Q: A phenylalanine in a target loop sits amid the site this nanobody faces. The target is a DUF1330 domain-containing protein from Spongiibacteraceae: MKHYIFAKLNFTEFDWIKSYQENVPDIIEQAGGKILARTHKTEVSEGSCDQPHVILLVEFPSKKSADDFYTSEEYRPYLEARLAGSVSEIHSFAGEDSVGTSS
The starting nanobody, numbered sequentially along its chain, is: QVQLQESGGGLVQPGGSLRLSCAASGSKIKDAFKGWYRQAPGKQREPVAISFDDRSQVYAEPVKGRFTISRDNAQNKVYLQMNSLKPEDTAVYYCWLGPDGNSPPSWGQGTQVTVSS

Co-folded model of the target and the binder:
Amino acid sequence: MKHYIFAKLNFTEFDWIKSYQENVPDIIEQAGGKILARTHKTEVSEGSCDQPHVILLVEFPSKKSADDFYTSEEYRPYLEARLAGSVSEIHSFAGEDSVGTSS
Amino acid sequence: QVQLQESGGGLVQPGGSLRLSCAASGSKIKDAFKGWYRQAPGKQREPVAISFDDRSQVYAEPVKGRFTISRDNAQNKVYLQMNSLKPEDTAVYYCWLGPDGNSPPSWGQGTQVTVSS
């Protein structure tokens, strides 16, 4: 079952972003991931939350492939830079319609 | 090494406008990320705006809709248009050039912006 990572990023520093943007897409692809959206052009349609600097949506072929990406040694320095230079809100979920009546 | 020099700061009334300019000298900076930080008295330096390229920019929430970053790659300049200025925008504004390869980021010397009636 496909697995999705949805992230809202707000930058608290700028110095890490170029290296991250240049290198992390290849690391995602090596794990079988596909960037469906990565955009600075976001809108707050409802609510009073701050507009995020970036919305990211990544599709992986499985939860395992998403977990392998996130814990990989190759991603680790980029993960550390992102954690130090942003406030992130990240959700992951299976590609399913599970809300409502299940048998 | 790239050297950055800011200009365009000054004293302005609330609701007024200023345009900051940053001249870069040294290597060509077309592909570098460019930005502005600010530091108010007694506070840490904080990001204000970053330009990733000619079409992609982000802004800190307090300035969104009021400030616009732009660049002139031919003249190695970056600008910050500041409209609808508020007293809380009072700070020293720093031009910033992001790291590129093994080159560290570069900082300008700062230009004072004071918003007071």
């Amino acid at each position: 079952m496909k697995h999705y990572i949805f992230a809202k990023l707000n930058f608290t520093e700028f110095d890490w972003i170029k290296s991250y943007q240049e290198n992390v897409p290849d690391i995602i692809e090596q794990a079988g991931g596909k960037i469906l959206a990565r955009t600075h052009k976001t809108e707050v349609s409802e609510g009073s939350c701050d507009q995020p600097h970036v919305i990211l949506l990544v599709e992986f072929p499985s939860k395992k492939s998403a977990d392998d990406f996130y814990t990989s040694e190759e991603y680790r320095p980029y993960l550390e830079a992102r954690l130090a230079g942003s406030v992130s809100e990240i959700h992951s979920f299976a590609g399913e319609d599970s809300v409502g009546t299940s048998s | 090494q790239v050297q950055l020099q800011e200009s365009g700061g000054g004293l302005v009334q609330p609701g007024g406008s200023l345009r900051l300019s940053c001249a870069a000298s040294g290597s060509k900076i077309k592909d570098a990320f460019k930005g502005w930080y600010r530091q108010a008295p007694g506070k840490q330096r904080e990001p204000v705006a970053i330009s990733f390229d000619d079409r992609s920019q982000v802004y800190a929430e307090p300035v969104k809709g009021r400030f616009t970053i732009s660049r002139d790659n031919a003249q190695n300049k970056v600008y910050l248009q500041m409209n609808s200025l508020k007293p809380e925008d009072t700070a020293v504004y720093y031009c910033w050039l992001g790291p590129d390869g093994n080159s560290p980021p570069s900082w300008g010397q700062g230009t004072q912006v004071t918003v007071s009636s």
What surrounds that ring?

A: That is the target's F14, met by the binder's Y37, P47, I50 and W96. The site also includes the target's strand residues F11 and H53, loop residues D15 and H40, and helical I17, K18 and Q21. All structures and outcomes here are computed, with no experiment behind them.

Q: The binder's V58, in CDR2, rests against the target's F11, H40 and H53. Would V58I give a firmer hold?

A: No, the predicted hold is about the same. Isoleucine keeps F11 and H53 but leaves H40, so another branched hydrophobic side chain seems acceptable. The starting design remains the baseline.

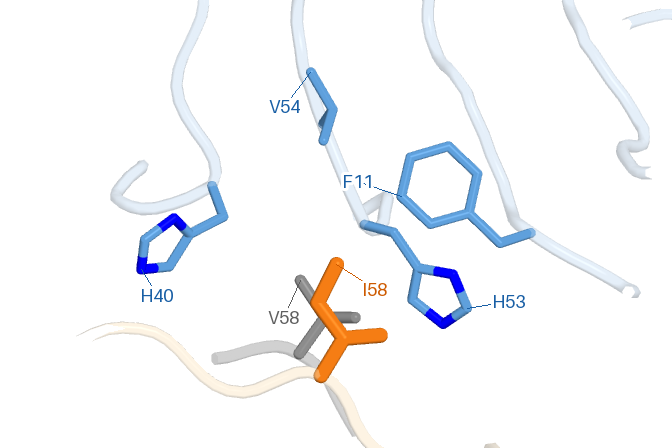
V58I near the target's F11, H40 and H53, with the old side chain gray, the new one orange and target residues blue. Dashes in these pictures mark polar contacts in a single prediction; the text goes by what most predictions agree on, which may be fewer bonds.

Q: F33, in CDR1, lies against the target's I17, K18 and Q21. How does F33I look?

A: Poor: predicted binding deteriorates sharply, and no reliable pose emerges. A flat ring may cover this helix better than a branched chain.

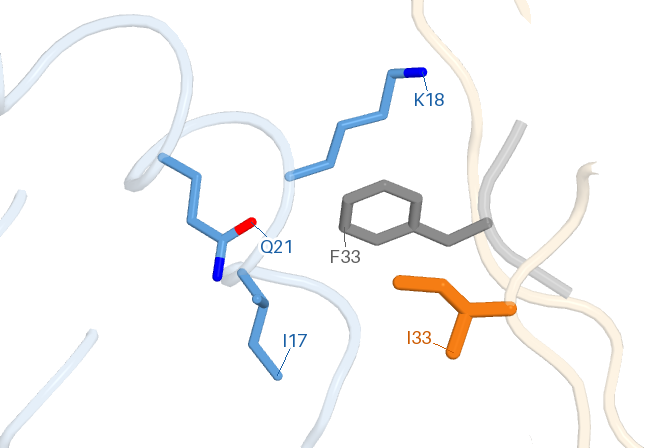
F33I beside the target's I17, K18 and Q21.

Q: Tell me whether F33L, replacing the same ring, affects binding.

A: It seems to: modelled binding weakens greatly, again without a dependable pose. Hydrophobicity alone apparently cannot replace the ring.

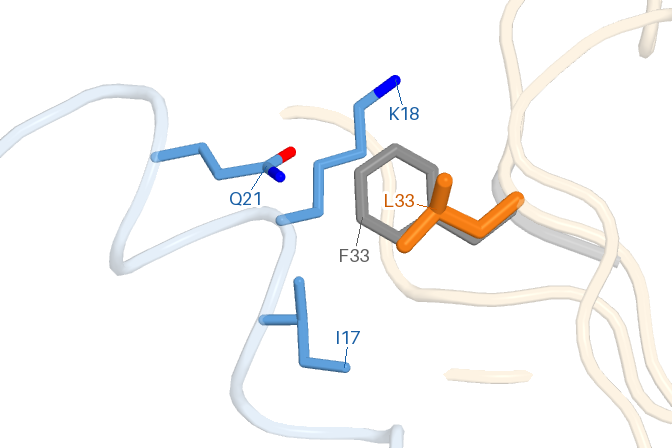
F33L beside the target's I17, K18 and Q21.

Q: S56, in CDR2, touches the target's H40. What happens to affinity with S56N?

A: Predicted affinity falls steeply. The binder's placement becomes uncertain, so contacts cannot explain why the amide fares badly.

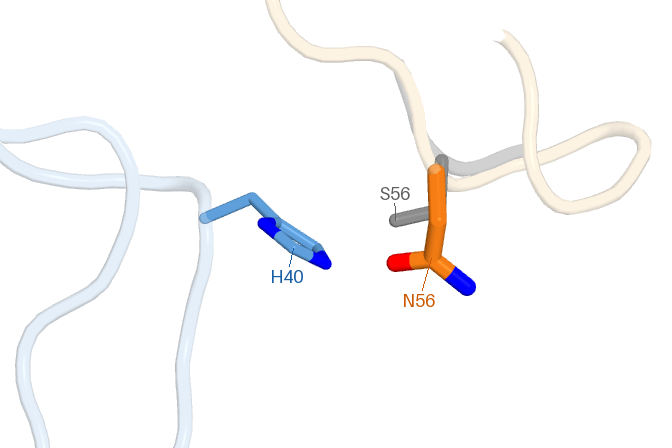
S56N, overlaid on the baseline pose, near the target's H40.

Q: F52, in CDR2, contacts the target's F11, I17 and H40, and V58 shares F11 and H40. Will binding be looser after F52Y+V58L?

A: Yes, much looser in the prediction, with no trustworthy pose. The added hydroxyl or the altered branching could disturb the shared patch, but neither is isolated.

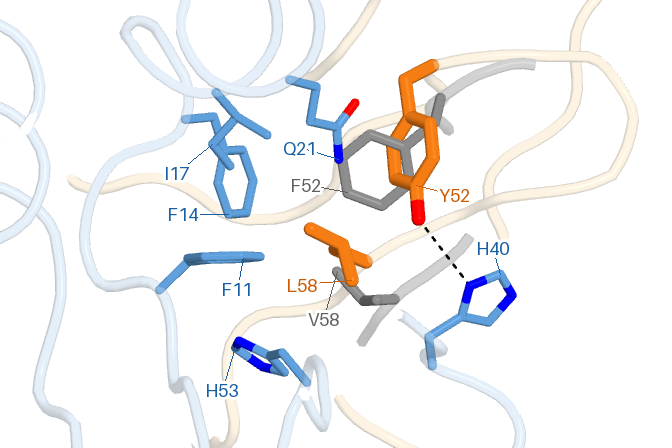
F52Y+V58L among the target's F11, F14, I17, H40 and H53.

Q: Back at the serine beside the target's H40, does S56K help or hurt?

A: It hurts predicted binding and leaves the pose unresolved. A positive charge may be unwelcome near the target's R38 and K41.

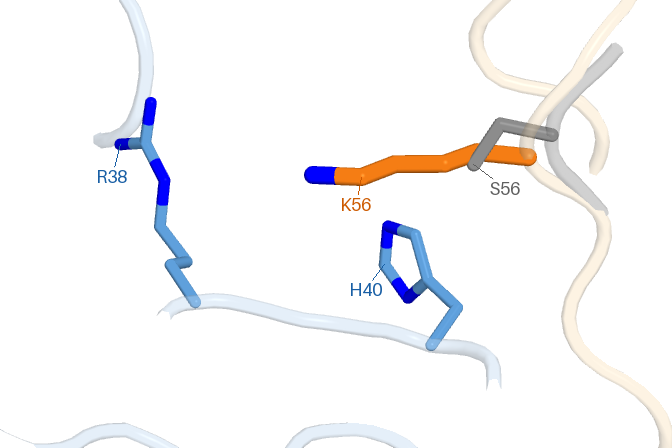
S56K, overlaid on the baseline pose, near the target's R38 and H40.

Q: D31, in CDR1, hydrogen-bonds through its backbone to the target's K18, while S56 meets H40. Would D31E+S56H grip more firmly?

A: No, less firmly by prediction. With two mutations and an uncertain pose, the loss cannot be assigned to either.

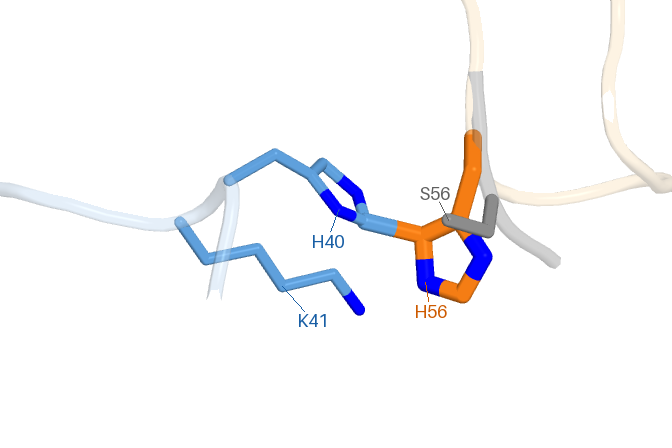
S56H, from the paired variant, near the target's H40 and K41.

Q: D100, in CDR3, only grazes the target's K18. How does D100S look?

A: Unfavorable: computed binding worsens, and the binder finds no convincing placement. So faint an original contact hardly explains that.

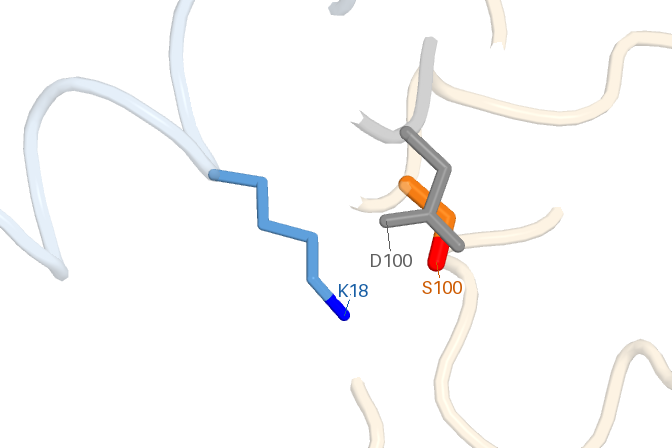
D100S near the target's K18.

Q: Does D100V, at that same glancing contact, affect binding?

A: It doesn't appear to in the prediction. Valine makes no lasting target contact and also removes the charge, so charge loss alone cannot explain the serine result. The baseline keeps D100.

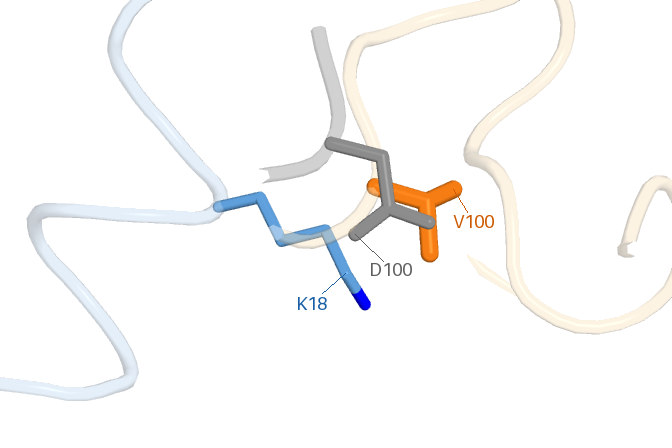
D100V near the target's K18.

Q: What happens to affinity when F52V replaces the ring against the target's F11, I17 and H40?

A: Expected affinity drops a long way, and no pose is dependable. Valine is probably too short to bridge those residues.

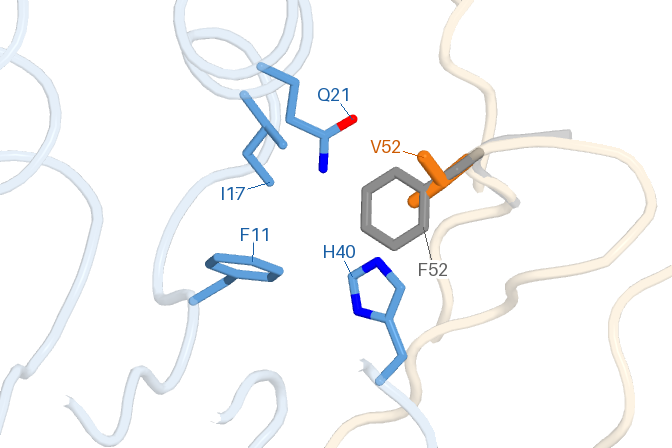
F52V, overlaid on the baseline pose, near the target's F11, I17 and H40.

Q: Will the target be held less tightly after V58S, where valine meets its F11, H40 and H53?

A: Yes, far less tightly, the prediction suggests, and the pose is unclear. Since isoleucine is tolerated, these rings probably need a nonpolar partner.

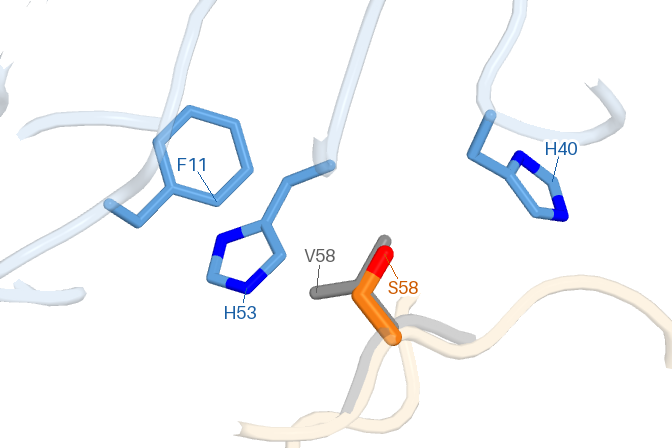
V58S near the target's F11, H40 and H53.

Q: W96, in CDR3, leans on the target's F14 and D15. With V58 still against F11, H40 and H53, does V58L+W96M help or hurt?

A: It hurts modelled binding, with no settled pose. Losing the broad indole could matter, but V58L appears in both weakened pairs and never alone, so the cause stays open.

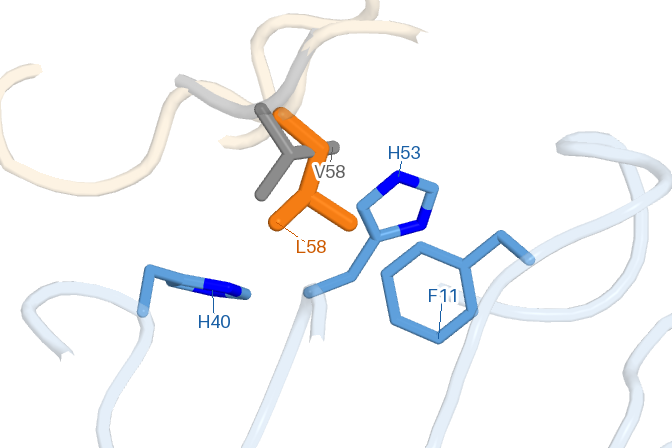
V58L, from the paired variant overlaid on the baseline pose, near the target's F11, H40 and H53.

Q: Would S56Q, at the contact with the target's H40, strengthen the hold?

A: No, the predicted hold is much weaker and the placement unreliable. Like asparagine, this longer amide seems ill suited, for reasons the contacts don't reveal.

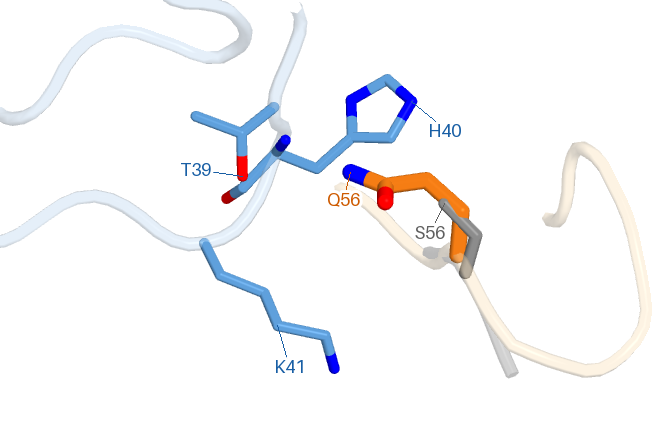
S56Q, overlaid on the baseline pose, near the target's T39, H40 and K41.

Q: S103, in CDR3, has no consistent contact with the target. How does S103D look?

A: Promising: predicted binding improves, and this variant becomes the baseline. Aspartate makes no consistent contact either, so any effect is presumably indirect, perhaps through loop shape or overall charge.

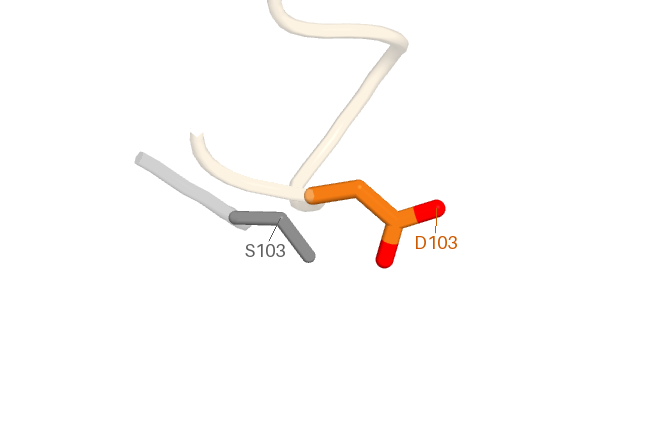
S103D, with no target residue close enough to show.

Q: In this baseline, S56 just brushes the target's H40. Tell me whether S56Y affects binding.

A: It seems to: computed binding improves, and Y56 joins the baseline. Tyrosine packs against the target's H40 and H53 and hydrogen-bonds to the H53 backbone. A rigid ring with a distant hydroxyl may offer a fit the earlier replacements lack, though those come without S103D. Meanwhile the binder's F52 gains F14, its Y37 loses E13 and F14, and its R55 approaches the target's like-charged K41.

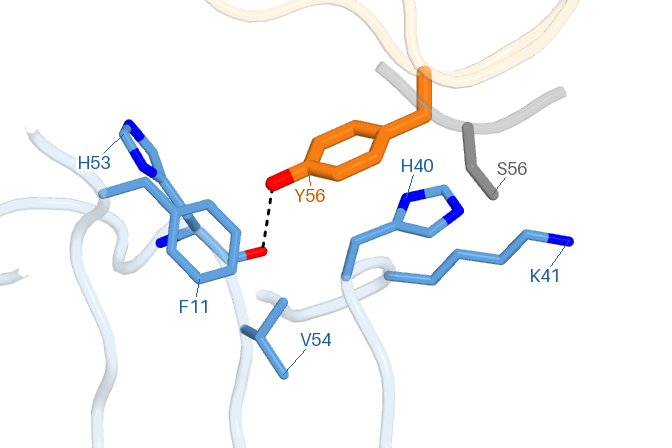
S56Y near the target's H40, K41 and H53.

Q: R55, in CDR2, now sits by that lysine, and V58 touches the target's F14 and H53. What happens to affinity with R55D+V58I?

A: Predicted affinity rises, and both mutations carry forward. D55 has no persistent contact, but the repulsion is gone. I58 adds F11, and the binder's D53 forms a salt bridge with the target's K18. V58I alone is neutral on the starting design, which hints at charge relief, but the background differs, so neither earns sole credit.

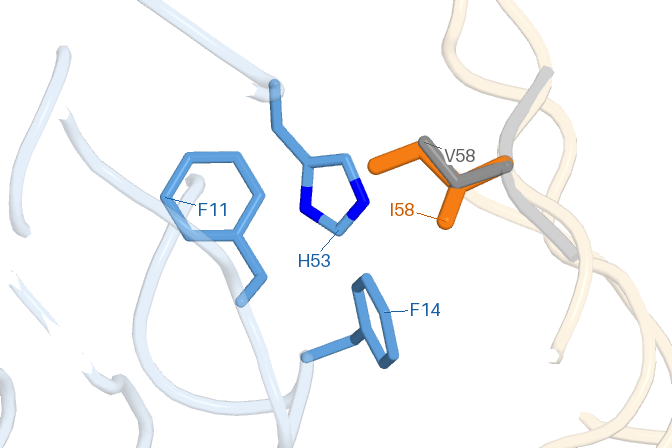
V58I, from the paired variant, near the target's F11, F14 and H53.

Q: I50, in CDR2, rests on the target's F14. Will binding be less tight after I50V?

A: No, about equally tight in the prediction. Valine still reaches F14, so the extra carbon seems dispensable. The baseline keeps I50.

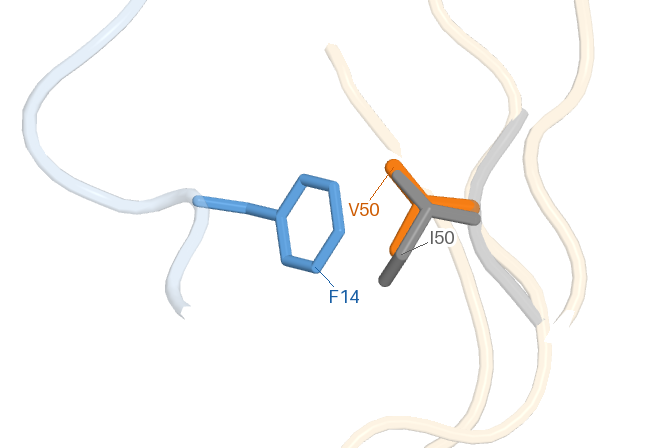
I50V beside the target's F14.

Q: F52 now spans the target's F11, F14 and I17. Does F52L help or hurt?

A: Neither, as modelled, so F52 stays. Leucine only skims F11 and I17. The binder's D53 loses its salt bridge to K18, while its D55 gains one to K41. Leucine's greater reach or the changed baseline may explain why it fares better than valine.

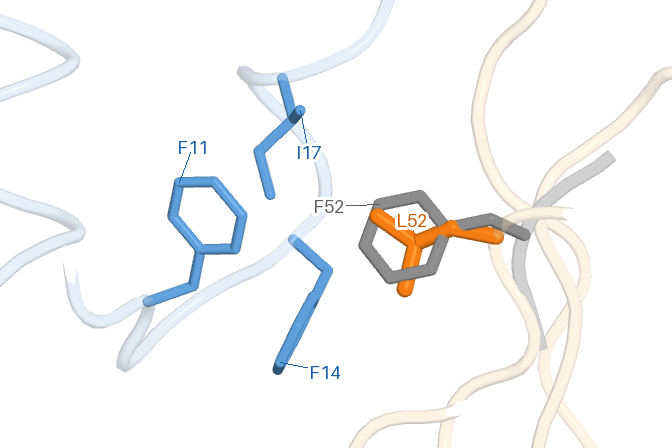
F52L near the target's F11, F14 and I17.

Q: F33 currently covers the target's I17 and K18. Would F33A hold more firmly?

A: No, the expected hold is weaker. Alanine scarcely reaches K18, and the binder shifts. Its F52 leaves F11 and F14 for K18, and the D53 salt bridge breaks, although D55 and Y56 gain hydrogen bonds to the target's H40 and Q21. The ring probably helps fix the binder's orientation.

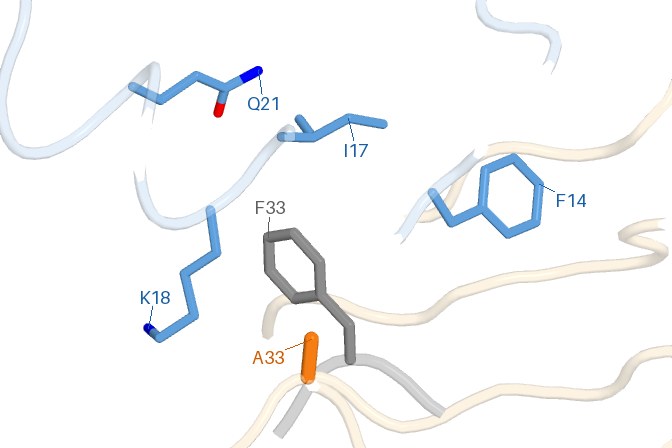
F33A near the target's F14, I17, K18 and Q21.

Q: Which design comes out best?

A: The one carrying R55D+S56Y+V58I+S103D. Its predicted binding is far better than the start's, with moderate confidence in the interface: QVQLQESGGGLVQPGGSLRLSCAASGSKIKDAFKGWYRQAPGKQREPVAISFDDDYQIYAEPVKGRFTISRDNAQNKVYLQMNSLKPEDTAVYYCWLGPDGNDPPSWGQGTQVTVSS

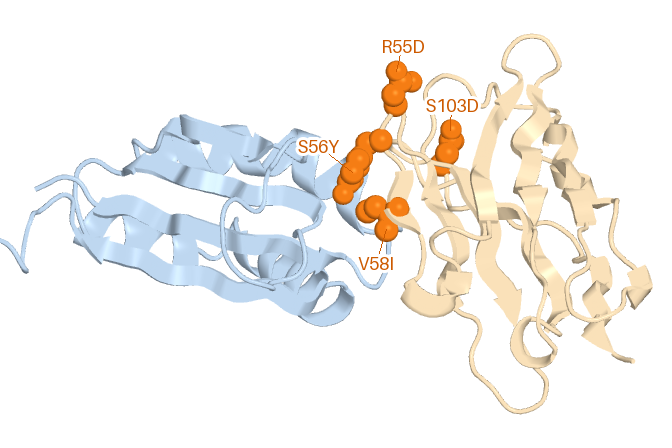
The final complex, with the target pale blue, the binder pale orange and side chains that differ from the start as orange spheres.

Q: What does this target want from a binder?

A: The predictions favor nonpolar cover for the target's F11, F14 and I17. On the binder, that means isoleucine or valine at 50 and 58, and phenylalanine at 52, where leucine is tolerated in the final background. They favor phenylalanine at 33 against the helix and tyrosine at 56 against H40 and the H53 backbone. W96 covers F14 and D15, though it is never changed alone.

Around that core, the binder's D53 pairs with the target's K18, and aspartate appears preferable at 103 and, less certainly, at 55. The predictions discourage aliphatic replacements at 33, valine at 52, serine at 58 or 100, amides or lysine at 56, and probably positive charge facing the target's K41.